Researcher: An aspartate ringed by basic antibody side chains marks this site on the target, a glutaredoxin-like domain (DUF836) from Corynebacterium.

The target sequence is: MSTYPVDPAQPANHADRPVTVTLLVRSTCGSCARVREQITPLCVDLHADLDVVDVDGETSLAVEFGDRVPVVLVDDEEVACWEIDDDELVDAVTAARAR

The starting antibody Fv is: VH: QVQLVQSGAEVKKPGSSVKVSCKASGGTFTDYTIHWVRQAPGQGLEWIGRIRPRFGSTNYNQKFKGRATITADKSTSTAYMELSSLRSEDTAVYYCARSEKKSGGYLDYWGQGTLVTVSS VL: QIQLTQSPSSLSASVGDRVTITCSASSSIRYLYWYQQKPGKAPKAWIYYANNLQSGVPSRFSGSGSGTDYTLTISSLQPEDFATYYCQQYHNKLWTFGGGTKVEIK

Predicted structure:
């Protein structure tokens, strides 16, 4: 619950807003398919949008993330790499909505 | 303040392609999602697709899959939409619009529109 | 694929009238938005999350609804409110617009 009054002229409904989960992958990554399979139904249950991105489509992504795929981002903020527990993803999505 | 400025009107023949540009200013382009929406004369709004410039990821309305290609150039803060195999029913005003990552579904800023006329 | 049906497609009303337009979804949705468009102009963002007014939108506008049934209401129609209003939903990386409601004077 927000501890501050909501200004009617400002966007304020954080609890209902969309959250994007981005999974950075690489075609050569053996574990990326496993993590994708794991988090796909969880994103459905959380009403979060899952965007799966191949890092080799962008040079900057390959440089930053390529050695650490799979990488899980929630609203573009890294939560985990290589693996993620279900409750870690639930907590991250819940926290993103509260912000 | 965020602005989206689109390329000028185009007249095209059936079977050809058109590429419309959308230059963004007044924010961080890599934090946007850029959408393309069209409006045929006297008709409603129709979503074509979107791109996330930071990631290069796209989603398309199934109606346009195979004909529409949305791209972005991060160095110029410009998104593009190319529509191929044009037909007369593709005559429309084409808009770009943005959403922010935390407001995901809401198209808060729109370009001025680009009229594309497809005629023999 | 979720469809949005707006009603009515057009209406004529007098300045000062209360106007209500509806947007019905073919299945339950979480995120509904409204846009105002005047002839020859790009749409403008108007209402977000069903019931929150965009900055600069007059307080005579309101939105309501949840699930499948949503409304936009103008409590006392003004001359500058004559426009076409579109609803739009977002679900699972797909954006869908309603067919529009044209609000005309008289």
């Amino acid at each position: 619950m927000s501890t501050y009054p909501v200004d009617p002229a400002q966007p304020a409904n954080h609890a209902d807003r969309p959250v994007t989960v981005t999974l950075l992958v690489r075609s050569t990554c053996g574990s990326c398919a496993r993590v994708r399979e794991q988090i796909t139904p969880l994103c459905v249950d959380l009403h979060a949008d899952l965007d799966v991105v191949d890092v080799d489509g962008e040079t900057s992504l390959a440089v930053e993330f390529g050695d650490r795929v799979p990488v899980v981002l929630v609203d573009d903020e890294e939560v985990a790499c290589w693996e993620i527990d279900d409750d870690e993803l639930v907590d991250a999505v819940t926290a993103a909505r509260a912000r | 303040q965020v602005q989206l400025v689109q390329s000028g009107a185009e007249v095209k023949k059936p079977g050809s392609s058109v590429k419309v540009s959308c230059k963004a200013s007044g924010g961080t382009f890599t934090d946007y999602t850029i959408h393309w929406v069209r409006q045929a004369p006297g008709q409603g709004l129709e979503w074509i697709g979107r791109i996330r410039p930071r990631f290069g990821s796209t989603n398309y309305n199934q109606k346009f899959k195979g004909r529409a290609t949305i791209t972005a150039d991060k160095s110029t803060s410009t998104a593009y939409m190319e529509l191929s195999s044009l037909r007369s029913e593709d005559t429309a005003v084409y808009y770009c619009a943005r959403s922010e990552k935390k407001s995901g579904g809401y198209l808060d800023y729109w370009g001025q529109g680009t009229l594309v006329t497809v005629s023999s | 694929q979720i469809q949005l049906t707006q009603s009515p497609s057009s209406l004529s009303a007098s300045v000062g009238d209360r106007v209500t337009i509806t947007c019905s979804a073919s299945s339950s949705i979480r995120y509904l938005y409204w846009y105002q468009q005047k002839p020859g102009k790009a749409p403008k963002a108007w209402i977000y999350y069903a019931n929150n007014l965009q900055s600069g939108v007059p307080s005579r506008f309101s939105g309501s609804g949840s699930g499948t049934d949503y409304t936009l209401t103008i409590s006392s129609l003004q001359p500058e409110d004559f426009a076409t209003y579109y609803c739009q939903q977002y679900h699972n990386k797909l954006w869908t617009f309603g067919g529009g409601t044209k609000v005309e004077i008289k």

Modeller: That aspartate is D76, which forms salt bridges with HC R52, R54 and K101. HC and LC mark the antibody's heavy and light chains, other residues are the target's, and numbering runs sequentially along each chain. All structures and outcomes are computed, not measured, and reflect how a prediction rates each variant's interface.

Researcher: With the best design so far as the reference, how does Y to I at LC position 49 fare?

Modeller: It scores above the start and becomes the reference. In CDR-L2, tyrosine rests against R17 and P18, while isoleucine keeps only R17. LC Y31 also loses its hydrogen bond to the D16 backbone, so the contacts don't explain the gain.

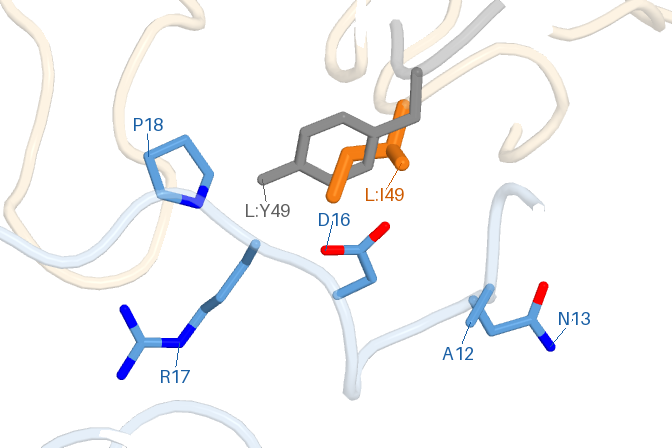
Y (gray) to I (orange) at LC position 49, with target residues including R17 and P18 in blue. Each close-up shows one of several predicted models, with close polar atoms joined by dashes; only those that persist from model to model count as bonds in the text.

Researcher: What about I to Y at LC position 29?

Modeller: That candidate scores below the reference. Neither CDR-L1 residue holds a steady contact, but the pose shifts, parting LC R30 from H47 and LC I49 from R17. The bulkier ring may disturb the loop.

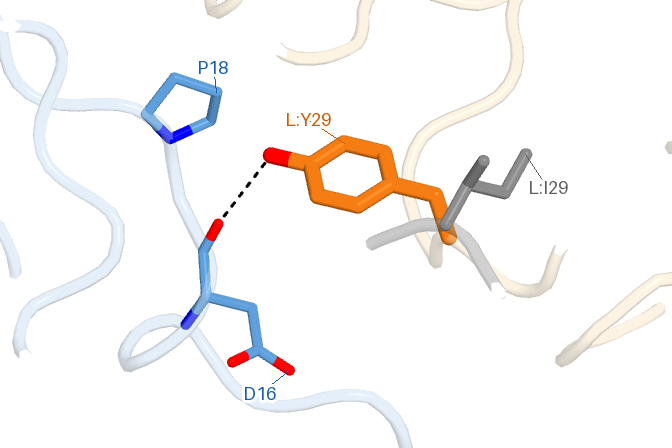
I to Y at LC position 29, near target D16 and P18.

Researcher: Suppose that substitution comes with K to T at HC position 102 and S to R at HC position 103.

Modeller: Together they score far below the reference. In CDR-H3, lysine lies against R17 and near the like-charged R99, whereas threonine meets D75. HC position 103 has no stable contact either way, and LC Y29 reaches H47. No single substitution can take the blame.

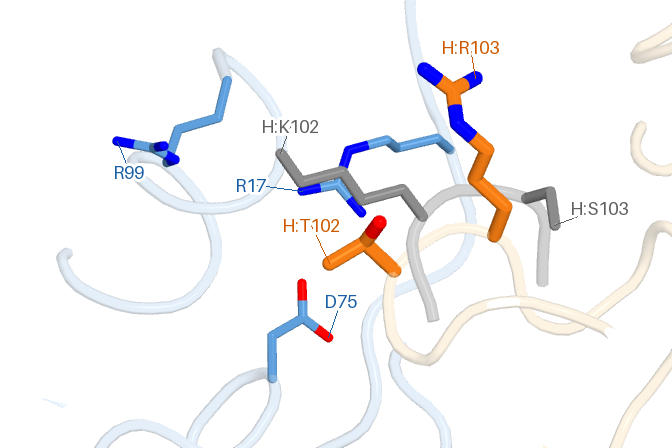
K to T at HC position 102 and S to R at 103, with target R17, D75 and R99.

Researcher: And N to S at LC position 52?

Modeller: It scores level with the reference and isn't kept. Asparagine has no lasting contact from CDR-L2, and serine only grazes D7. The pose shifts and HC K102 gains a backbone hydrogen bond with R17, without evident benefit.

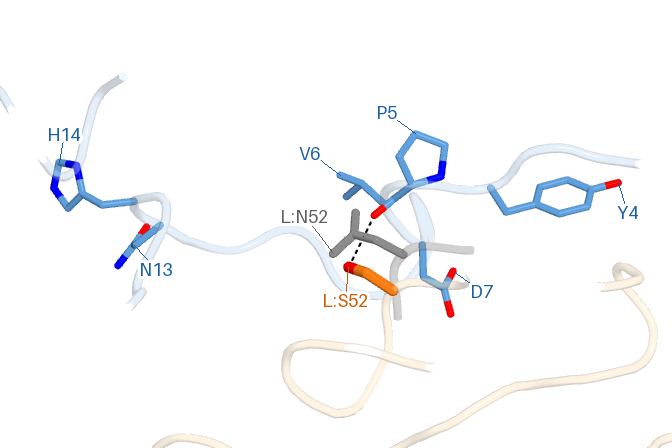
N to S at LC position 52, with target D7, N13 and H14.

Researcher: What does K to S at HC position 101 do?

Modeller: This candidate scores above the reference and replaces it. The CDR-H3 lysine now lies against D75 and D76, while serine hydrogen-bonds to D76. HC K102 gains a salt bridge with E77 and a backbone hydrogen bond with R17. A short hydroxyl side chain may let the loop settle better against this acidic patch.

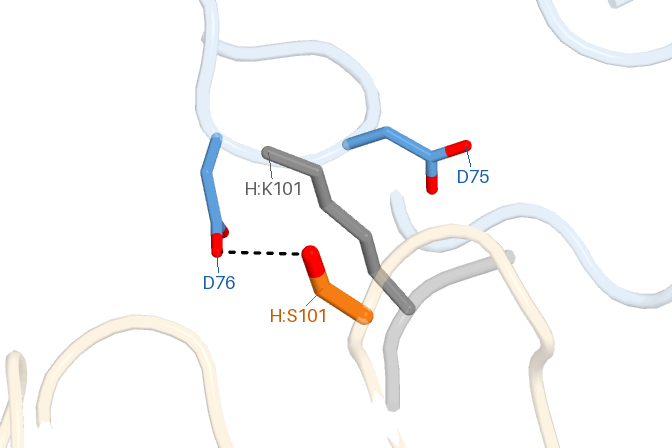
K to S at HC position 101, beside target D75 and D76.

Researcher: How about T to I at HC position 33?

Modeller: Isoleucine scores below the reference. Neither residue engages the target from CDR-H1, but HC F55 loses contact with D76, which suggests an indirect effect.

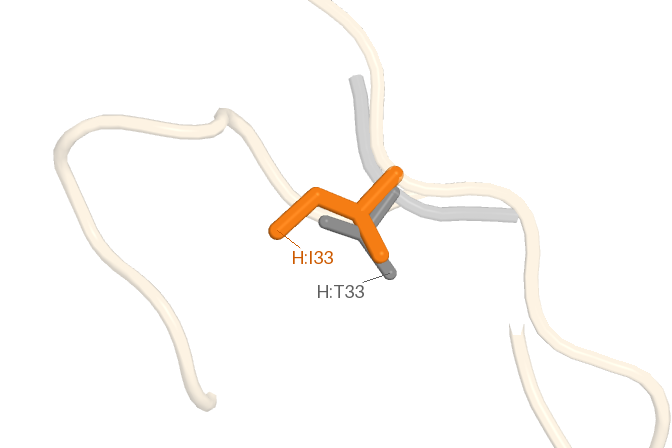
T to I at HC position 33, with no target residue close enough to draw.

Researcher: What happens with I to Y at LC position 29 on the current reference?

Modeller: Again it scores below. With no steady target contact for either residue, the cause is unclear, though isoleucine may support the loop's shape better.

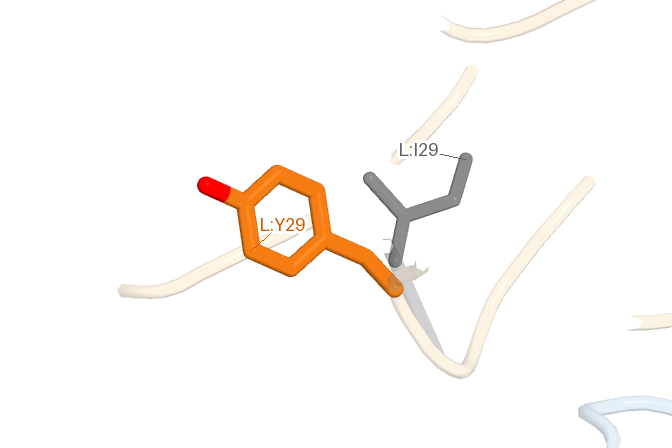
I to Y at LC position 29, with no target residue in drawing range.

Researcher: And R to G at HC position 52?

Modeller: That scores far below the reference. From CDR-H2, arginine forms salt bridges with D51 and D76 and hydrogen-bonds to T22, all of which glycine loses. The pose shifts and HC R50 pairs with D51, apparently too little to compensate.

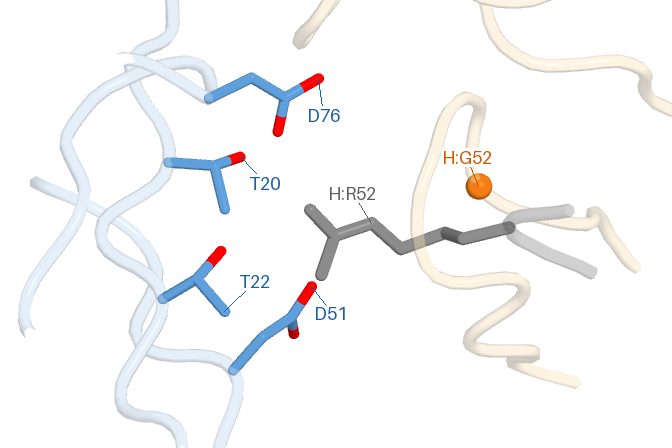
R to G at HC position 52, with target T22, D51 and D76.

Researcher: Take R to K at HC position 50, G to I at HC position 105 and Y to I at LC position 31 together.

Modeller: The combination scores far below the reference. Beforehand, HC R50 brushes D51, HC G105 brushes P18, and LC Y31 lies along D16, R17 and P18, hydrogen-bonding to the R17 backbone. The candidate cannot be placed reliably, so its contacts and the responsible substitution are unknown.

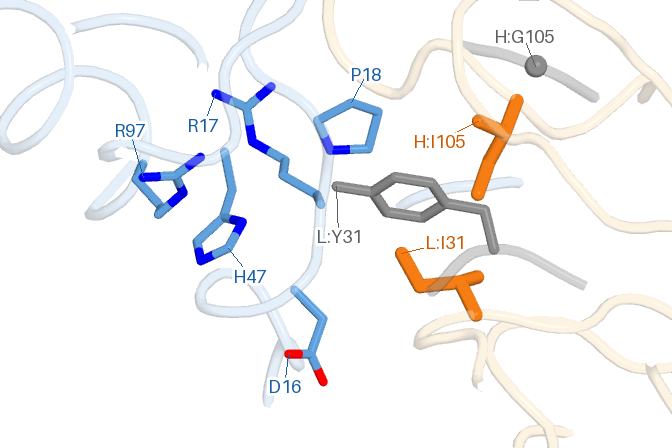
Y to I at LC position 31 and G to I at HC position 105, with target D16, R17 and P18.

Researcher: What about S to G at HC position 57?

Modeller: Glycine scores below the reference. This CDR-H2 serine hydrogen-bonds to D51, and losing its hydroxyl plausibly accounts for the drop. Other contacts change too: HC R54 gains a salt bridge with E64, while HC K102 loses its bridge with E77.

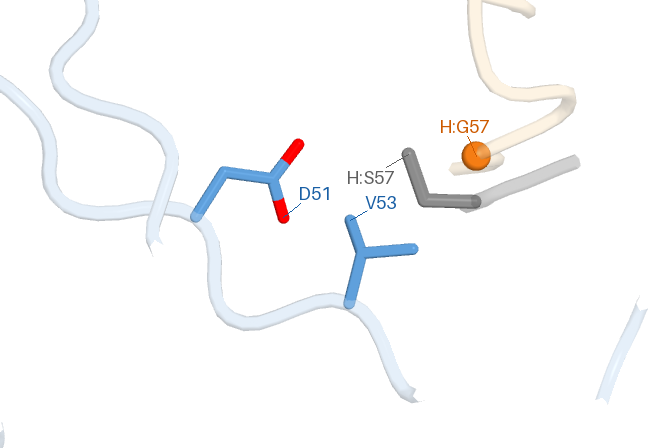
S to G at HC position 57, beside target D51 and V53.

Researcher: How do D to S at HC position 31, S to R at HC position 103 and W to L at LC position 95 fare together?

Modeller: They score above the reference, and all are carried forward. Serine removes a CDR-H1 negative charge near D76, possibly easing repulsion. HC position 103 trades a faint contact with R17 for one with P18, and LC position 95, in CDR-L3, stays unengaged. In the shifted pose, HC S101 hydrogen-bonds to T20 and D75, though HC K102 loses E77. No substitution earns the credit alone.

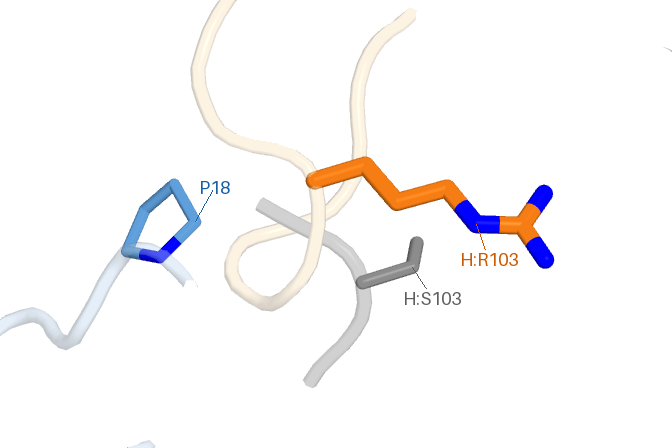
S to R at HC position 103, near target P18.

Researcher: And R to S at LC position 30?

Modeller: This one scores far below the reference. The CDR-L1 arginine leans on H47 despite the nearby positive R97, while serine holds no contact. That packing seems to outweigh any repulsion.

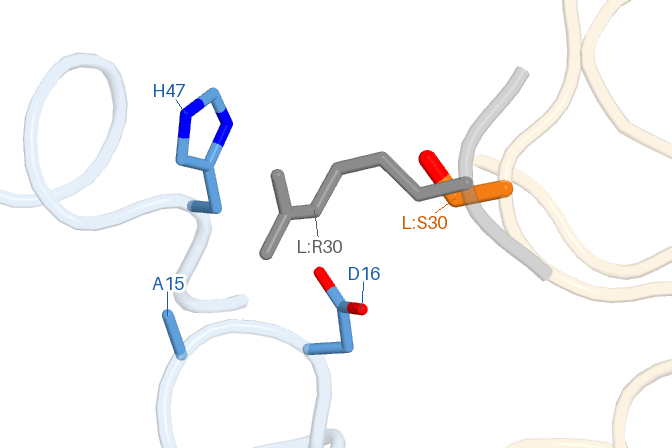
R to S at LC position 30, with target A15, D16 and H47.

Researcher: What comes of A to Q at LC position 50?

Modeller: It scores about the same, so the reference stands. Alanine has no steady partner, and glutamine only skims A15 from CDR-L2, probably too lightly to matter.

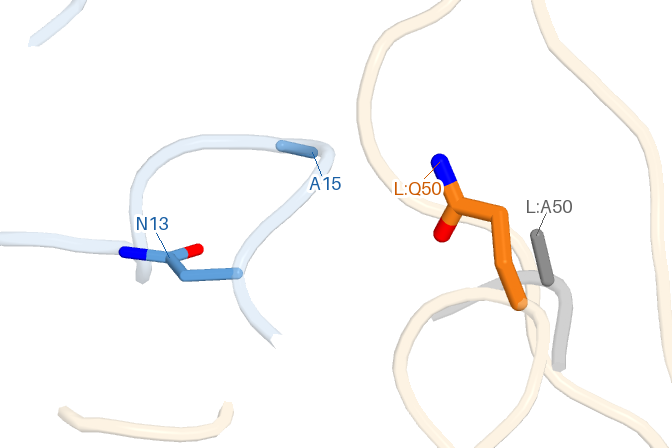
A to Q at LC position 50, near target N13 and A15.

Researcher: Consider R to H at HC position 52, with R to N at LC position 30 and Y to Q at LC position 31.

Modeller: That candidate scores far below the reference and yields no trustworthy pose. It replaces the arginine bridging D51 and D76 along with the side chains against H47, R17 and P18. Disturbing both chains' footholds may be too much, but the effects can't be separated.

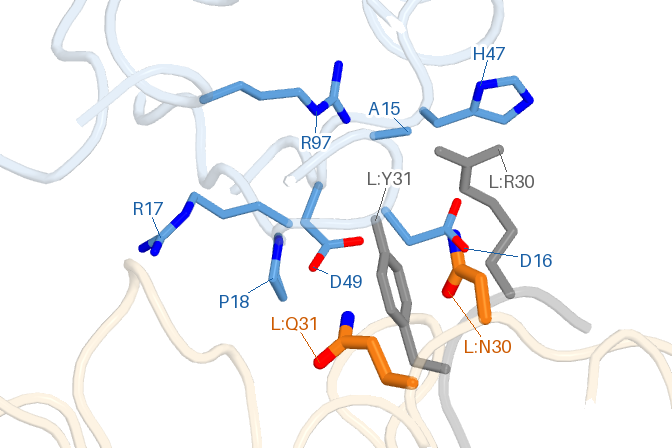
R to N at LC position 30 and Y to Q at 31, with target R17, P18 and H47.

Researcher: What about R to Q at HC position 52 alone?

Modeller: Glutamine also scores far below the reference. Although polar, it keeps none of arginine's bonds to T22, D51 or D76. As with glycine, the likely problem is lost reach and positive charge.

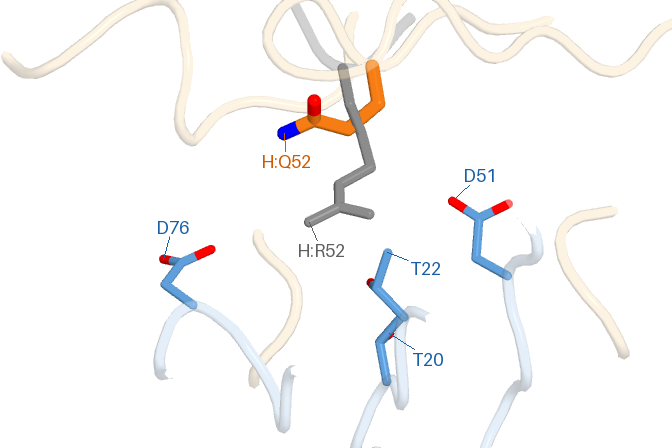
R to Q at HC position 52, with target T22, D51 and D76.

Researcher: And K to G at LC position 93?

Modeller: It scores on a par with the reference and isn't adopted. The CDR-L3 lysine rests on D49 and hydrogen-bonds to the backbone of target L50, while glycine hardly reaches D49. A new salt bridge from HC R50 to D51 and a hydrogen bond from LC R30 to H47 may offset the loss.

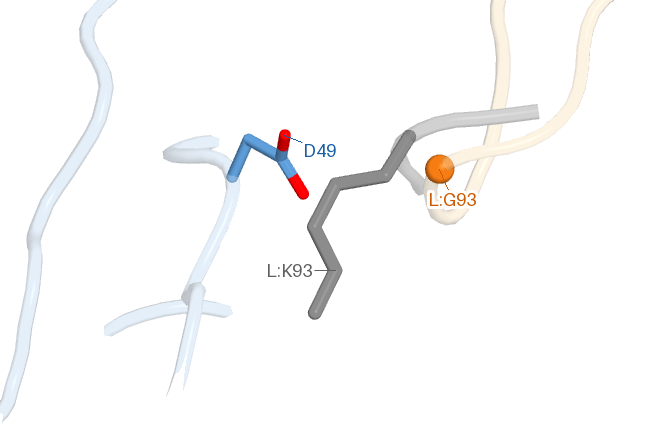
K to G at LC position 93 near target D49, with the old binder laid onto the new pose.

Researcher: Which design is best overall?

Modeller: The one with Y to I at LC position 49, W to L at LC position 95, D to S at HC position 31, K to S at HC position 101 and S to R at HC position 103. It scores far above the start, with a confidently predicted interface.

Its sequence is: VH: QVQLVQSGAEVKKPGSSVKVSCKASGGTFTSYTIHWVRQAPGQGLEWIGRIRPRFGSTNYNQKFKGRATITADKSTSTAYMELSSLRSEDTAVYYCARSESKRGGYLDYWGQGTLVTVSS VL: QIQLTQSPSSLSASVGDRVTITCSASSSIRYLYWYQQKPGKAPKAWIYIANNLQSGVPSRFSGSGSGTDYTLTISSLQPEDFATYYCQQYHNKLLTFGGGTKVEIK

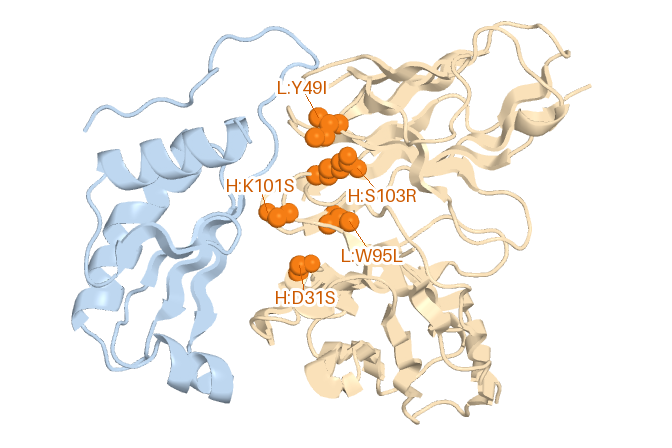
The final complex, with the target pale blue, the binder pale orange and side chains that differ from the start as orange spheres.

Researcher: What does this target want from a binder?

Modeller: The predictions favor arginine at HC position 52 to span D51 and D76, and small hydroxyl side chains at HC position 57, facing D51, and HC position 101, facing T20 and D75. They also favor arginine's long side chain at LC position 30, against H47.

The modelled interface further rests on aromatic rings: HC F55 on the hydrophobic L24, V53, L61 and L73 of the target, LC Y31 on R17 and P18, and LC Y90 on D49. HC K74 adds a salt bridge with E58. None of these is substituted alone, so their requirements are less certain.

The predictions argue against shortening either key arginine, removing the hydroxyl at HC position 57, or adding bulk at LC position 29 or HC position 33, even though the original residues at those last two positions make no steady target contact.